# Designing a nanobody against Aerococcus christensenii adenylate cyclase

Target adenylate cyclase sequence: MNYVLETEFKNILSPEEYHKLLTHFKLDQQTANEQNNLYFDTASGQLKEAHAALRLRLTPSYAHLTFKQKFNSAQSKEVTDSLPLPLGQTIWQTGQLEIGPHVQDVLVELGIEPADLQILGRFHTKRLSGEWQGNTLVLDACHFPNFNDFELEMESPDSLEEAEKAFHRFLSTYHIPRRPSKQKVARMLLSDALYSFKTQSLKKGGRE

Starting nanobody, numbered sequentially rather than by an antibody scheme: EVQLVESGGGLVQAGGSLRLSCVASGIDISKSRLAWYRQPPGNERDWVATILLAYDVVADSVKGRFTVSRDNAKNTLYLQMNSLEPEDTATYYCWDRDNGIWGQGTLVTVSS

The two are predicted to dock like this:
């Protein structure tokens, strides 16, 4: 299969909520999946216009190039190419993207030239995973240059209707208000803007 | 040599609108991370908006009133400022993050 259909729901967590869930599900007793994420789009935003994203995810053990396109707020199509780890490391360092065969097929369908893809940004994610009532729980600590935030994801094998009910039941059970996540690209841009402001202020004032 | 030149500043009454321009040379703005900053009289520069490719973010203080955009054919960055308030009085600068280059600034004065 060249792609996977996903049903998932996302919520921003407070630091207190993140740590309570981490402890309650004993996720602090596992080794976190440490992920370097690098996102791409064209200058005109062809992936954005298609409600899609293209991401390199680099870990110590693997490199995945993933295309993800949303059908609606909870459902998406994913296509992933596994890249040799040294190639993924080179792409991470240089931003010079080399496309795998399955992602290339999707880009051709969308009329996107791989040479037109450019870096949107990089950020680090510390991911911990668990289960709740047959659903996959994902707790992400997202590390941007100037701030961290925390995100809950719930991935479900069930129908959209049952998955949504399970997600709201989870939030209610653990007393977490619904906080829709902003797109990761917007969070990257905001974080970078705040970092650049701080750096310019310090440089203007010397060693302040 | 990278250069950024702002224009479009001036005196405007509260509630009015202005559009600032930043003409770039020596870079391709379609690929650049560009920003607008402002420096109110007697204060430090504050971030206003950032654009990269087709993505943008704006500061909470101007959300809903200011819009950042660009015209790639003219290599020009814009800041559309609506519903201007006296507190928007500042010198406005465009900034190229990748090269660390500032424009000279354009003064906006909003009178009550």
């Amino acid at each position: 299969m060249n792609y996977v259909l996903e049903t998932e729901f996302k919520n921003i967590l407070s630091p207190e909520e993140y740590h309570k869930l981490l402890t309650h599900f004993k996720l602090d007793q596992q080794t976190a999946n440490e992920q370097n994420n690098l996102y791409f789009d064209t200058a005109s935003g062809q992936l954005k216009e298609a409600h899609a994203a293209l991401r390199l995810r680099l870990t110590p053990s693997y490199a995945h190039l993933t295309f993800k396109q949303k059908f609606n707020s909870a459902q998406s199509k994913e296509v992933t190419d596994s890249l040799p780890l040294p190639l993924g490391q080179t792409i991470w360092q240089t931003g010079q993207l080399e496309i795998g065969p399955h992602v290339q097929d999707v880009l051709v369908e969308l009329g996107i030239e791989p040479a037109d893809l450019q870096i949107l940004g990089r950020f680090h994610t510390k991911r911990l995973s668990g289960e709740w009532q047959g659903n996959t729980l994902v707790l992400d600590a997202c590390h941007f240059p100037n701030f961290n935030d925390f995100e809950l994801e719930m991935e479900s094998p069930d129908s959209l209707e049952e998955a949504e009910k399970a997600f709201h039941r989870f939030l209610s059970t653990y007393h977490i208000p619904r906080r829709p996540s902003k797109q990761k690209v917007a969070r990257m841009l905001l974080s970078d803007a705040l970092y650049s402001f701080k750096t310019q202020s310090l440089k203007k004032g010397g060693r302040e | 040599e990278v250069q950024l030149v702002e224009s479009g500043g001036g005196l405007v009454q509260a509630g009015g609108s202005l559009r600032l321009s930043c003409v770039a040379s020596g870079i391709d703005i379609s690929k650049s991370r560009l920003a607008w900053y402002r420096q109110p009289p007697g204060n430090e520069r504050d971030w206003v908006a950032t654009i990269l490719l087709a993505y943008d973010v704006v500061a909470d203080s101007v959300k809903g009133r200011f819009t950042v955009s660009r015209d790639n054919a003219k290599n020009t960055l814009y800041l559309q400022m609506n519903s201007l308030e006296p507190e928007d009085t500042a010198t406005y600068y465009c900034w190229d993050r990748d090269n660390g280059i500032w424009g000279q600034g354009t003064l906006v004065t909003v009178s009550s």

Every structure and outcome here was predicted by a model, and no binding was measured.

## CDR3 and the neighbouring loops

The first mutant, R97E, severely underperformed the starting design in silico. R97 in CDR3 had packed against target D192 and formed a salt bridge with it, whereas the mutant could not be placed reliably on the target. Glutamate probably turned an attraction into a repulsion with nothing to compensate.

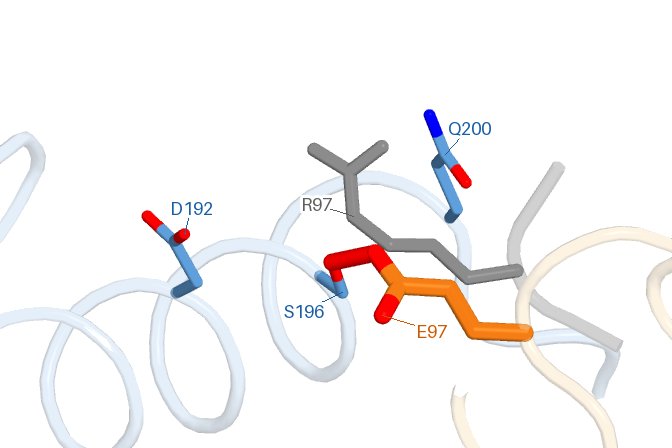
R97E near target D192, S196 and Q200, with the old side chain in gray, the new one in orange and target residues in blue. Only one of the repeated predictions is pictured each time, with dashes for its possible hydrogen bonds; the description keeps to bonds found in a majority of the models.

Together, K31N, Y55N, W95Y and R97N were predicted to destabilize the complex greatly. K31 had rested on target Q118 and W95 on target S196, while Y55 had hydrogen-bonded to target D41 and packed against K48, L120 and V185. No dependable pose emerged. Smaller side chains and the loss of R97's charge could all have contributed.

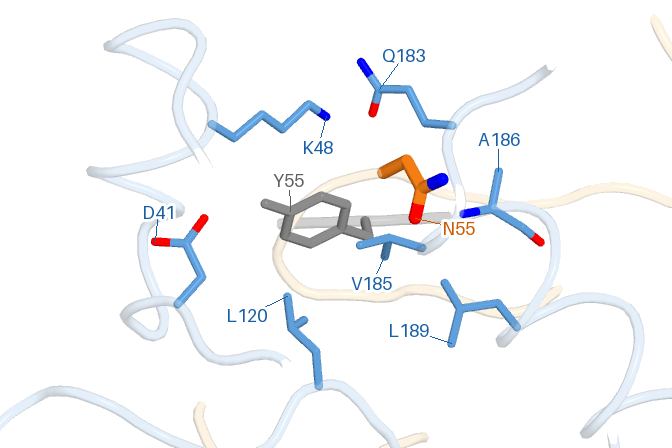
Y55N superimposed on the earlier pose, among target residues including D41, K48 and L120.

## CDR2 and its surroundings

L52I outperformed the starting design in silico and became the best design so far. Leucine had touched target L120 and L189, and isoleucine kept only L189. Nearby, binder A54 gained contact with target S44, and Y55 shifted from target V185 to L189, although binder Y37 lost its hydrogen bond to the backbone of target F197. Isoleucine, still hydrophobic but branched closer to the backbone, may have helped CDR2 settle.

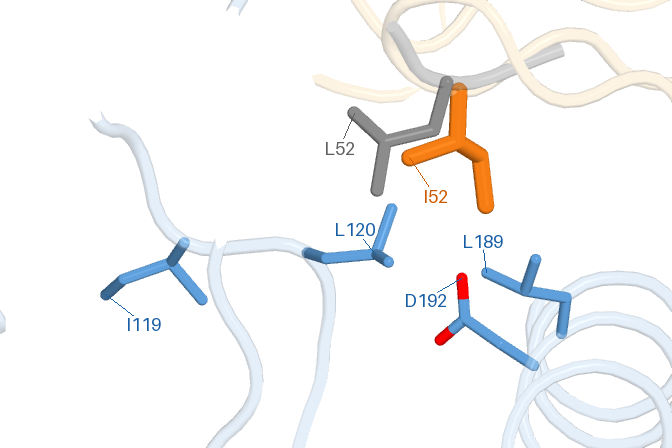
L52I beside target I119, L120, L189 and D192.

The next mutant added S30P, R33H, T50I and Y55K, and it fell far behind the best design so far in silico. Its binding mode was unresolved. S30 and T50 had only grazed target A43 and A193, respectively, but R33 had formed a salt bridge with target D192. Histidine, usually uncharged, would replace that poorly, and lysine at 55 would bring a positive charge near target K48.

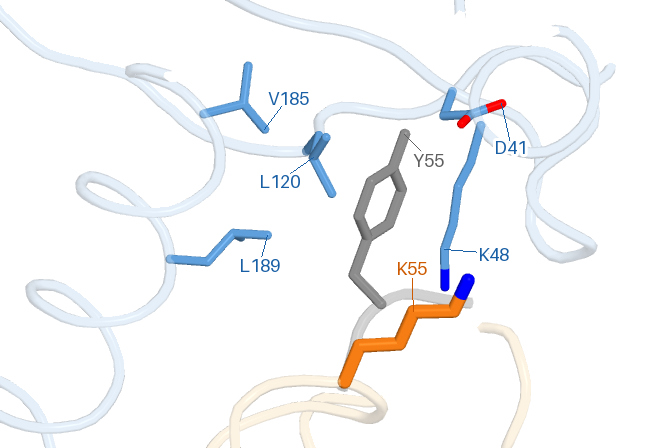
Y55K overlaid on the earlier pose, with target D41, K48, L120 and L189.

Strong destabilization was predicted for S30K, I52N, Y55D and D56W, which gave no convincing pose. Binder S30 and D56 had been marginal contacts, but I52 and Y55 had both covered target L189. Small polar replacements plausibly left that leucine poorly covered, and D55 risked repelling target D41.

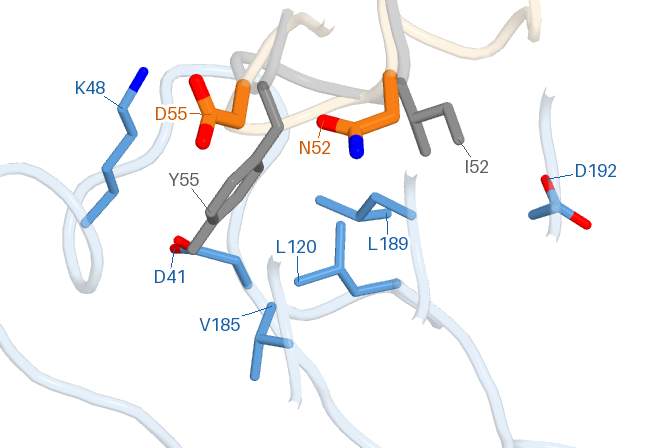
Y55D and I52N placed on the earlier pose, near target D41, K48, L120 and L189.

A mutant carrying S30A, I52R, L53S and R97K also underperformed badly in silico. The model could not settle on its position. Arginine put a charge where I52 had met target L189, and serine lacked the bulk with which L53 had packed against target D41, A43, Q118 and L120. Lysine preserved the charge at 97, but its own effect could not be separated from the rest.

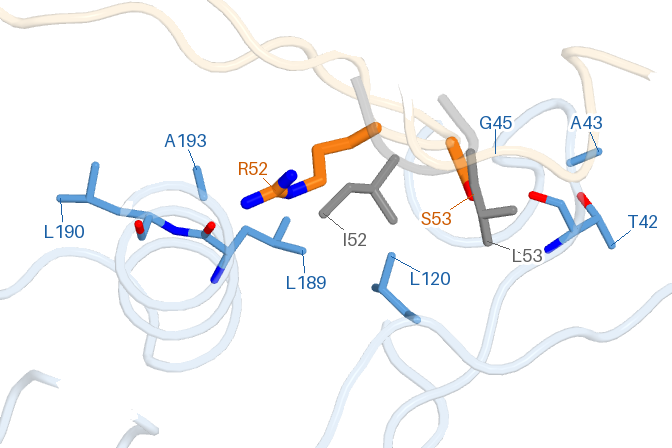
L53S and I52R on the earlier pose, with target residues including A43, L120 and L189.

## The helix around target D192

T50L with W95N was predicted to destabilize the complex. L50 packed against target D192 and A193, where threonine had barely reached, but N95 lost tryptophan's contact with target S196. Binder W47 also left target L194, and V57 left target L189 and L190. Added bulk at one position may have displaced its neighbours while the other lost useful surface.

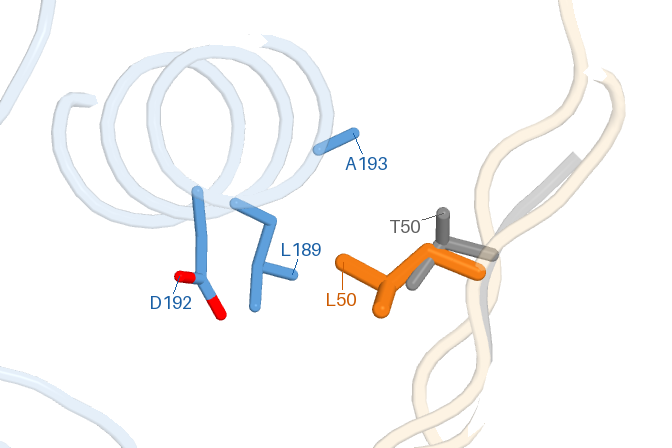
T50L facing target L189, D192 and A193.

Combining R33Q and R97L produced a mutant that greatly underperformed in silico. Both arginines had formed salt bridges with target D192, and R97 had also hydrogen-bonded to target S196. Their neutral replacements left the aspartate without these partners, a likely reason that no trustworthy pose was found.

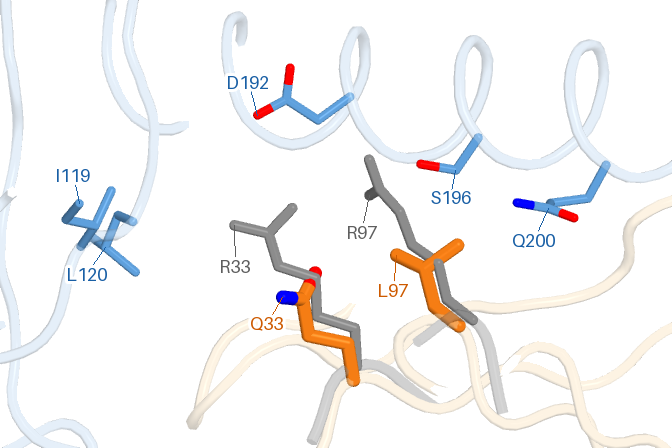
R97L and R33Q near target L120, D192, S196 and Q200.

## CDR2 and CDR3 together

The mutations L53F, A54L, Y55F and R97I were predicted to destabilize the complex severely, leaving its arrangement uncertain. The backbone of A54 had hydrogen-bonded to target A43 and K48, a close approach that larger residues at 53 and 54 might obstruct. F55 lacked the hydroxyl that had reached target D41, and I97 could not pair with target D192.

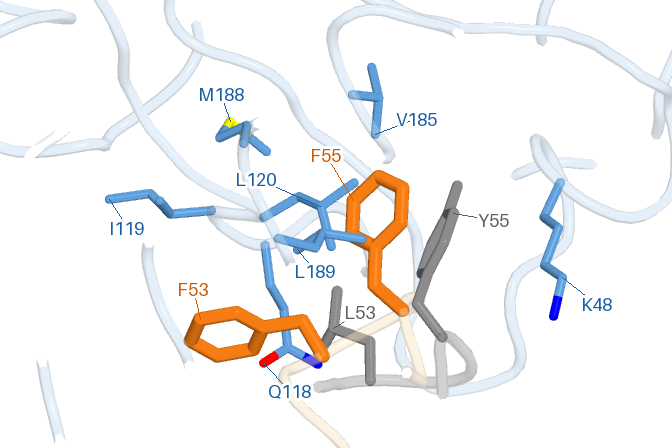
Y55F and L53F superimposed on the earlier pose, near target K48, Q118, L120 and L189.

## The margins of the interface

With L34M and D56E, the nanobody outperformed the best design so far in silico, and both mutations were carried forward. Position 34 made no persistent target contact before or after, and E56 lost aspartate's faint contact with target K48. The contacts did not explain the gain.

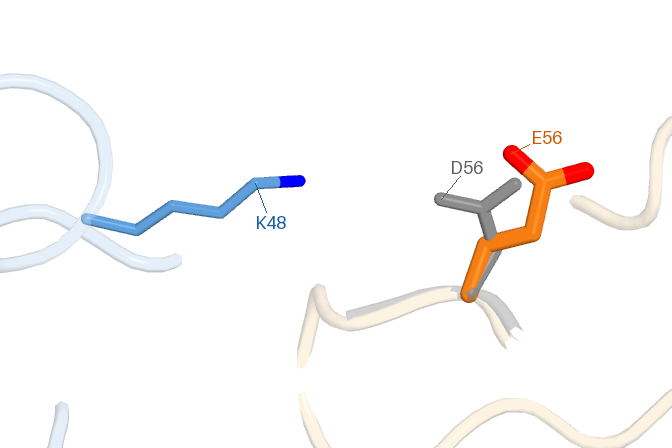
D56E and target K48.

N99T was predicted to leave the stability of the complex about unchanged and was not kept. Neither side chain consistently touched the target. Binder R97 lost a hydrogen bond to the backbone of target D192, apparently at little cost.

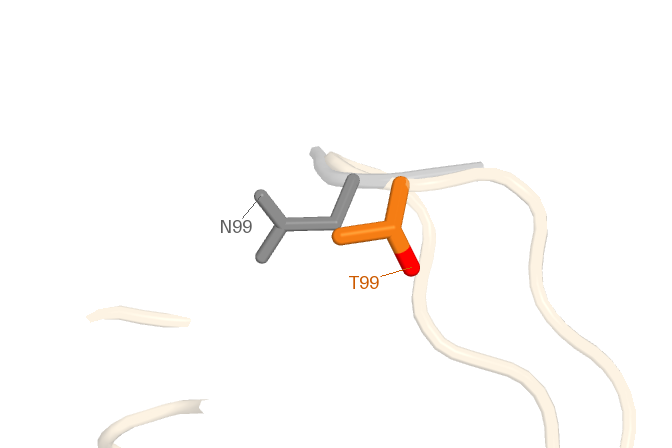
N99T, with no target residue close enough to be drawn.

## The contacts around target D41 and A193

L53M paired with Y55R underperformed in silico. Methionine retained leucine's contacts and added target T42. Arginine replaced tyrosine's hydrogen bond to target D41 with a salt bridge and still packed against target K48, L120 and L189. Flexible chains may have fitted this patch less well than leucine and a rigid ring, and R55 may have been repelled by target K48.

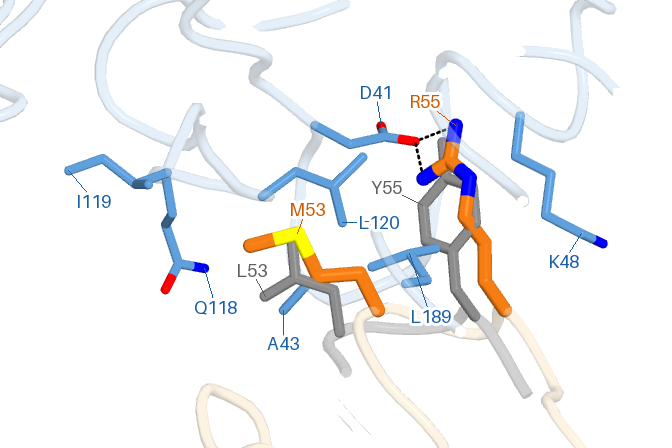
L53M and Y55R among target D41, A43, K48, L120 and L189.

For S30D with T50I, the prediction was a large destabilization. D30 only brushed target A43 and Q118, while I50 extended threonine's packing from target A193 to L189 and D192. Binder Y55 lost target L189, and W47 again lost target L194, as it had alongside T50L. This suggested crowding at position 50, although neither enlargement was tried alone.

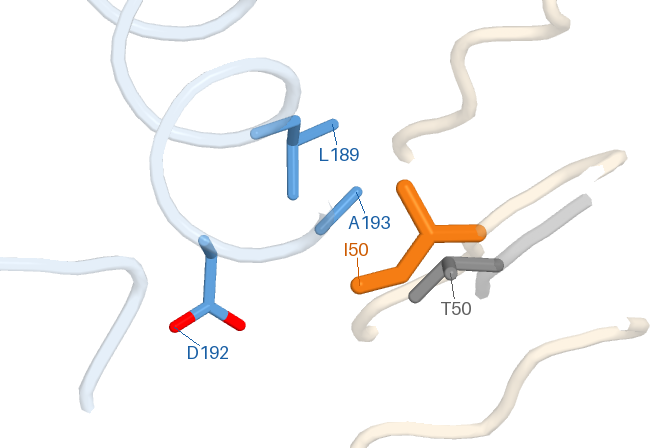
T50I against target L189, D192 and A193.

## CDR3 along the target helix

On its own, R97Y lagged far behind the best design so far in silico. Tyrosine hydrogen-bonded to the backbone of target A193 and packed on target S196, but it gave up arginine's salt bridge and backbone hydrogen bond with target D192. The neutral contacts apparently could not repay that loss.

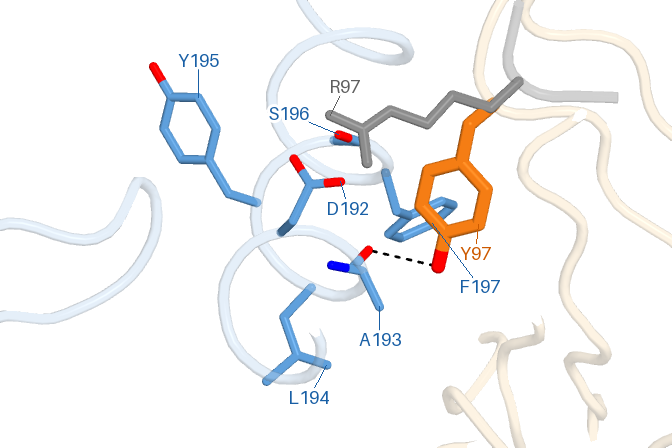
R97Y beside target residues including D192, A193 and S196.

A mutant combining V58I, R97E, N99T and G100D was predicted to stabilize the complex, and all its mutations were kept. E97 gave up target D192 and hydrogen-bonded to target S196. Where glycine had made no lasting contact, D100 hydrogen-bonded to target Q200 and formed salt bridges with target K203 and R207. Positions 58 and 99 stayed off the target. Since R97E alone had been so damaging in the starting design, the new salt bridges plausibly compensated for it, though G100D was never isolated.

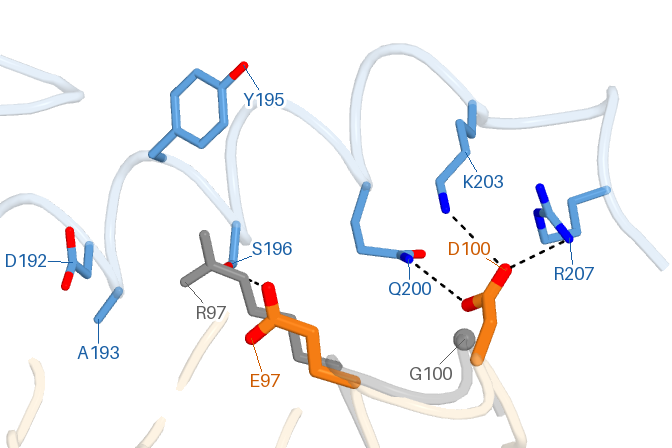
R97E and G100D near target D192, S196, Q200, K203 and R207.

## What the target wants from a binder

That mutant was the best overall and far outperformed the starting design in silico. It carried L34M, L52I, D56E, V58I, R97E, N99T and G100D.

Final sequence: EVQLVESGGGLVQAGGSLRLSCVASGIDISKSRMAWYRQPPGNERDWVATIILAYEVIADSVKGRFTVSRDNAKNTLYLQMNSLEPEDTATYYCWDEDTDIWGQGTLVTVSS

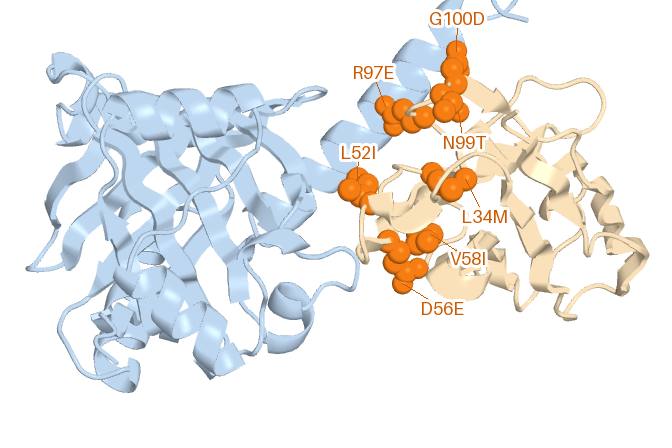
The final complex, with the target in pale blue, the binder in pale orange and side chains that differ from the start as orange spheres.

The predictions favor a hydrophobic CDR2 over target L120 and L189, with isoleucine at 52, leucine at 53 and a tyrosine at 55 that also hydrogen-bonds to target D41. They favor keeping A54 small and T50 modest in size. Binder Y37, W47, V57, W95 and W102 supplied further packing along the target helix from L189 to Q200.

They also favor matched charges, with binder R33 against target D192 and an acidic residue at 100 facing target K203 and R207. Position 97 did well as arginine, or as glutamate in the mutant that included D100.

The changes to avoid, on these predictions, are removing R97 without compensation, making positions 52 and 53 polar, replacing Y55 and enlarging position 50. Only the first of these was tested in isolation, so the others remain tentative.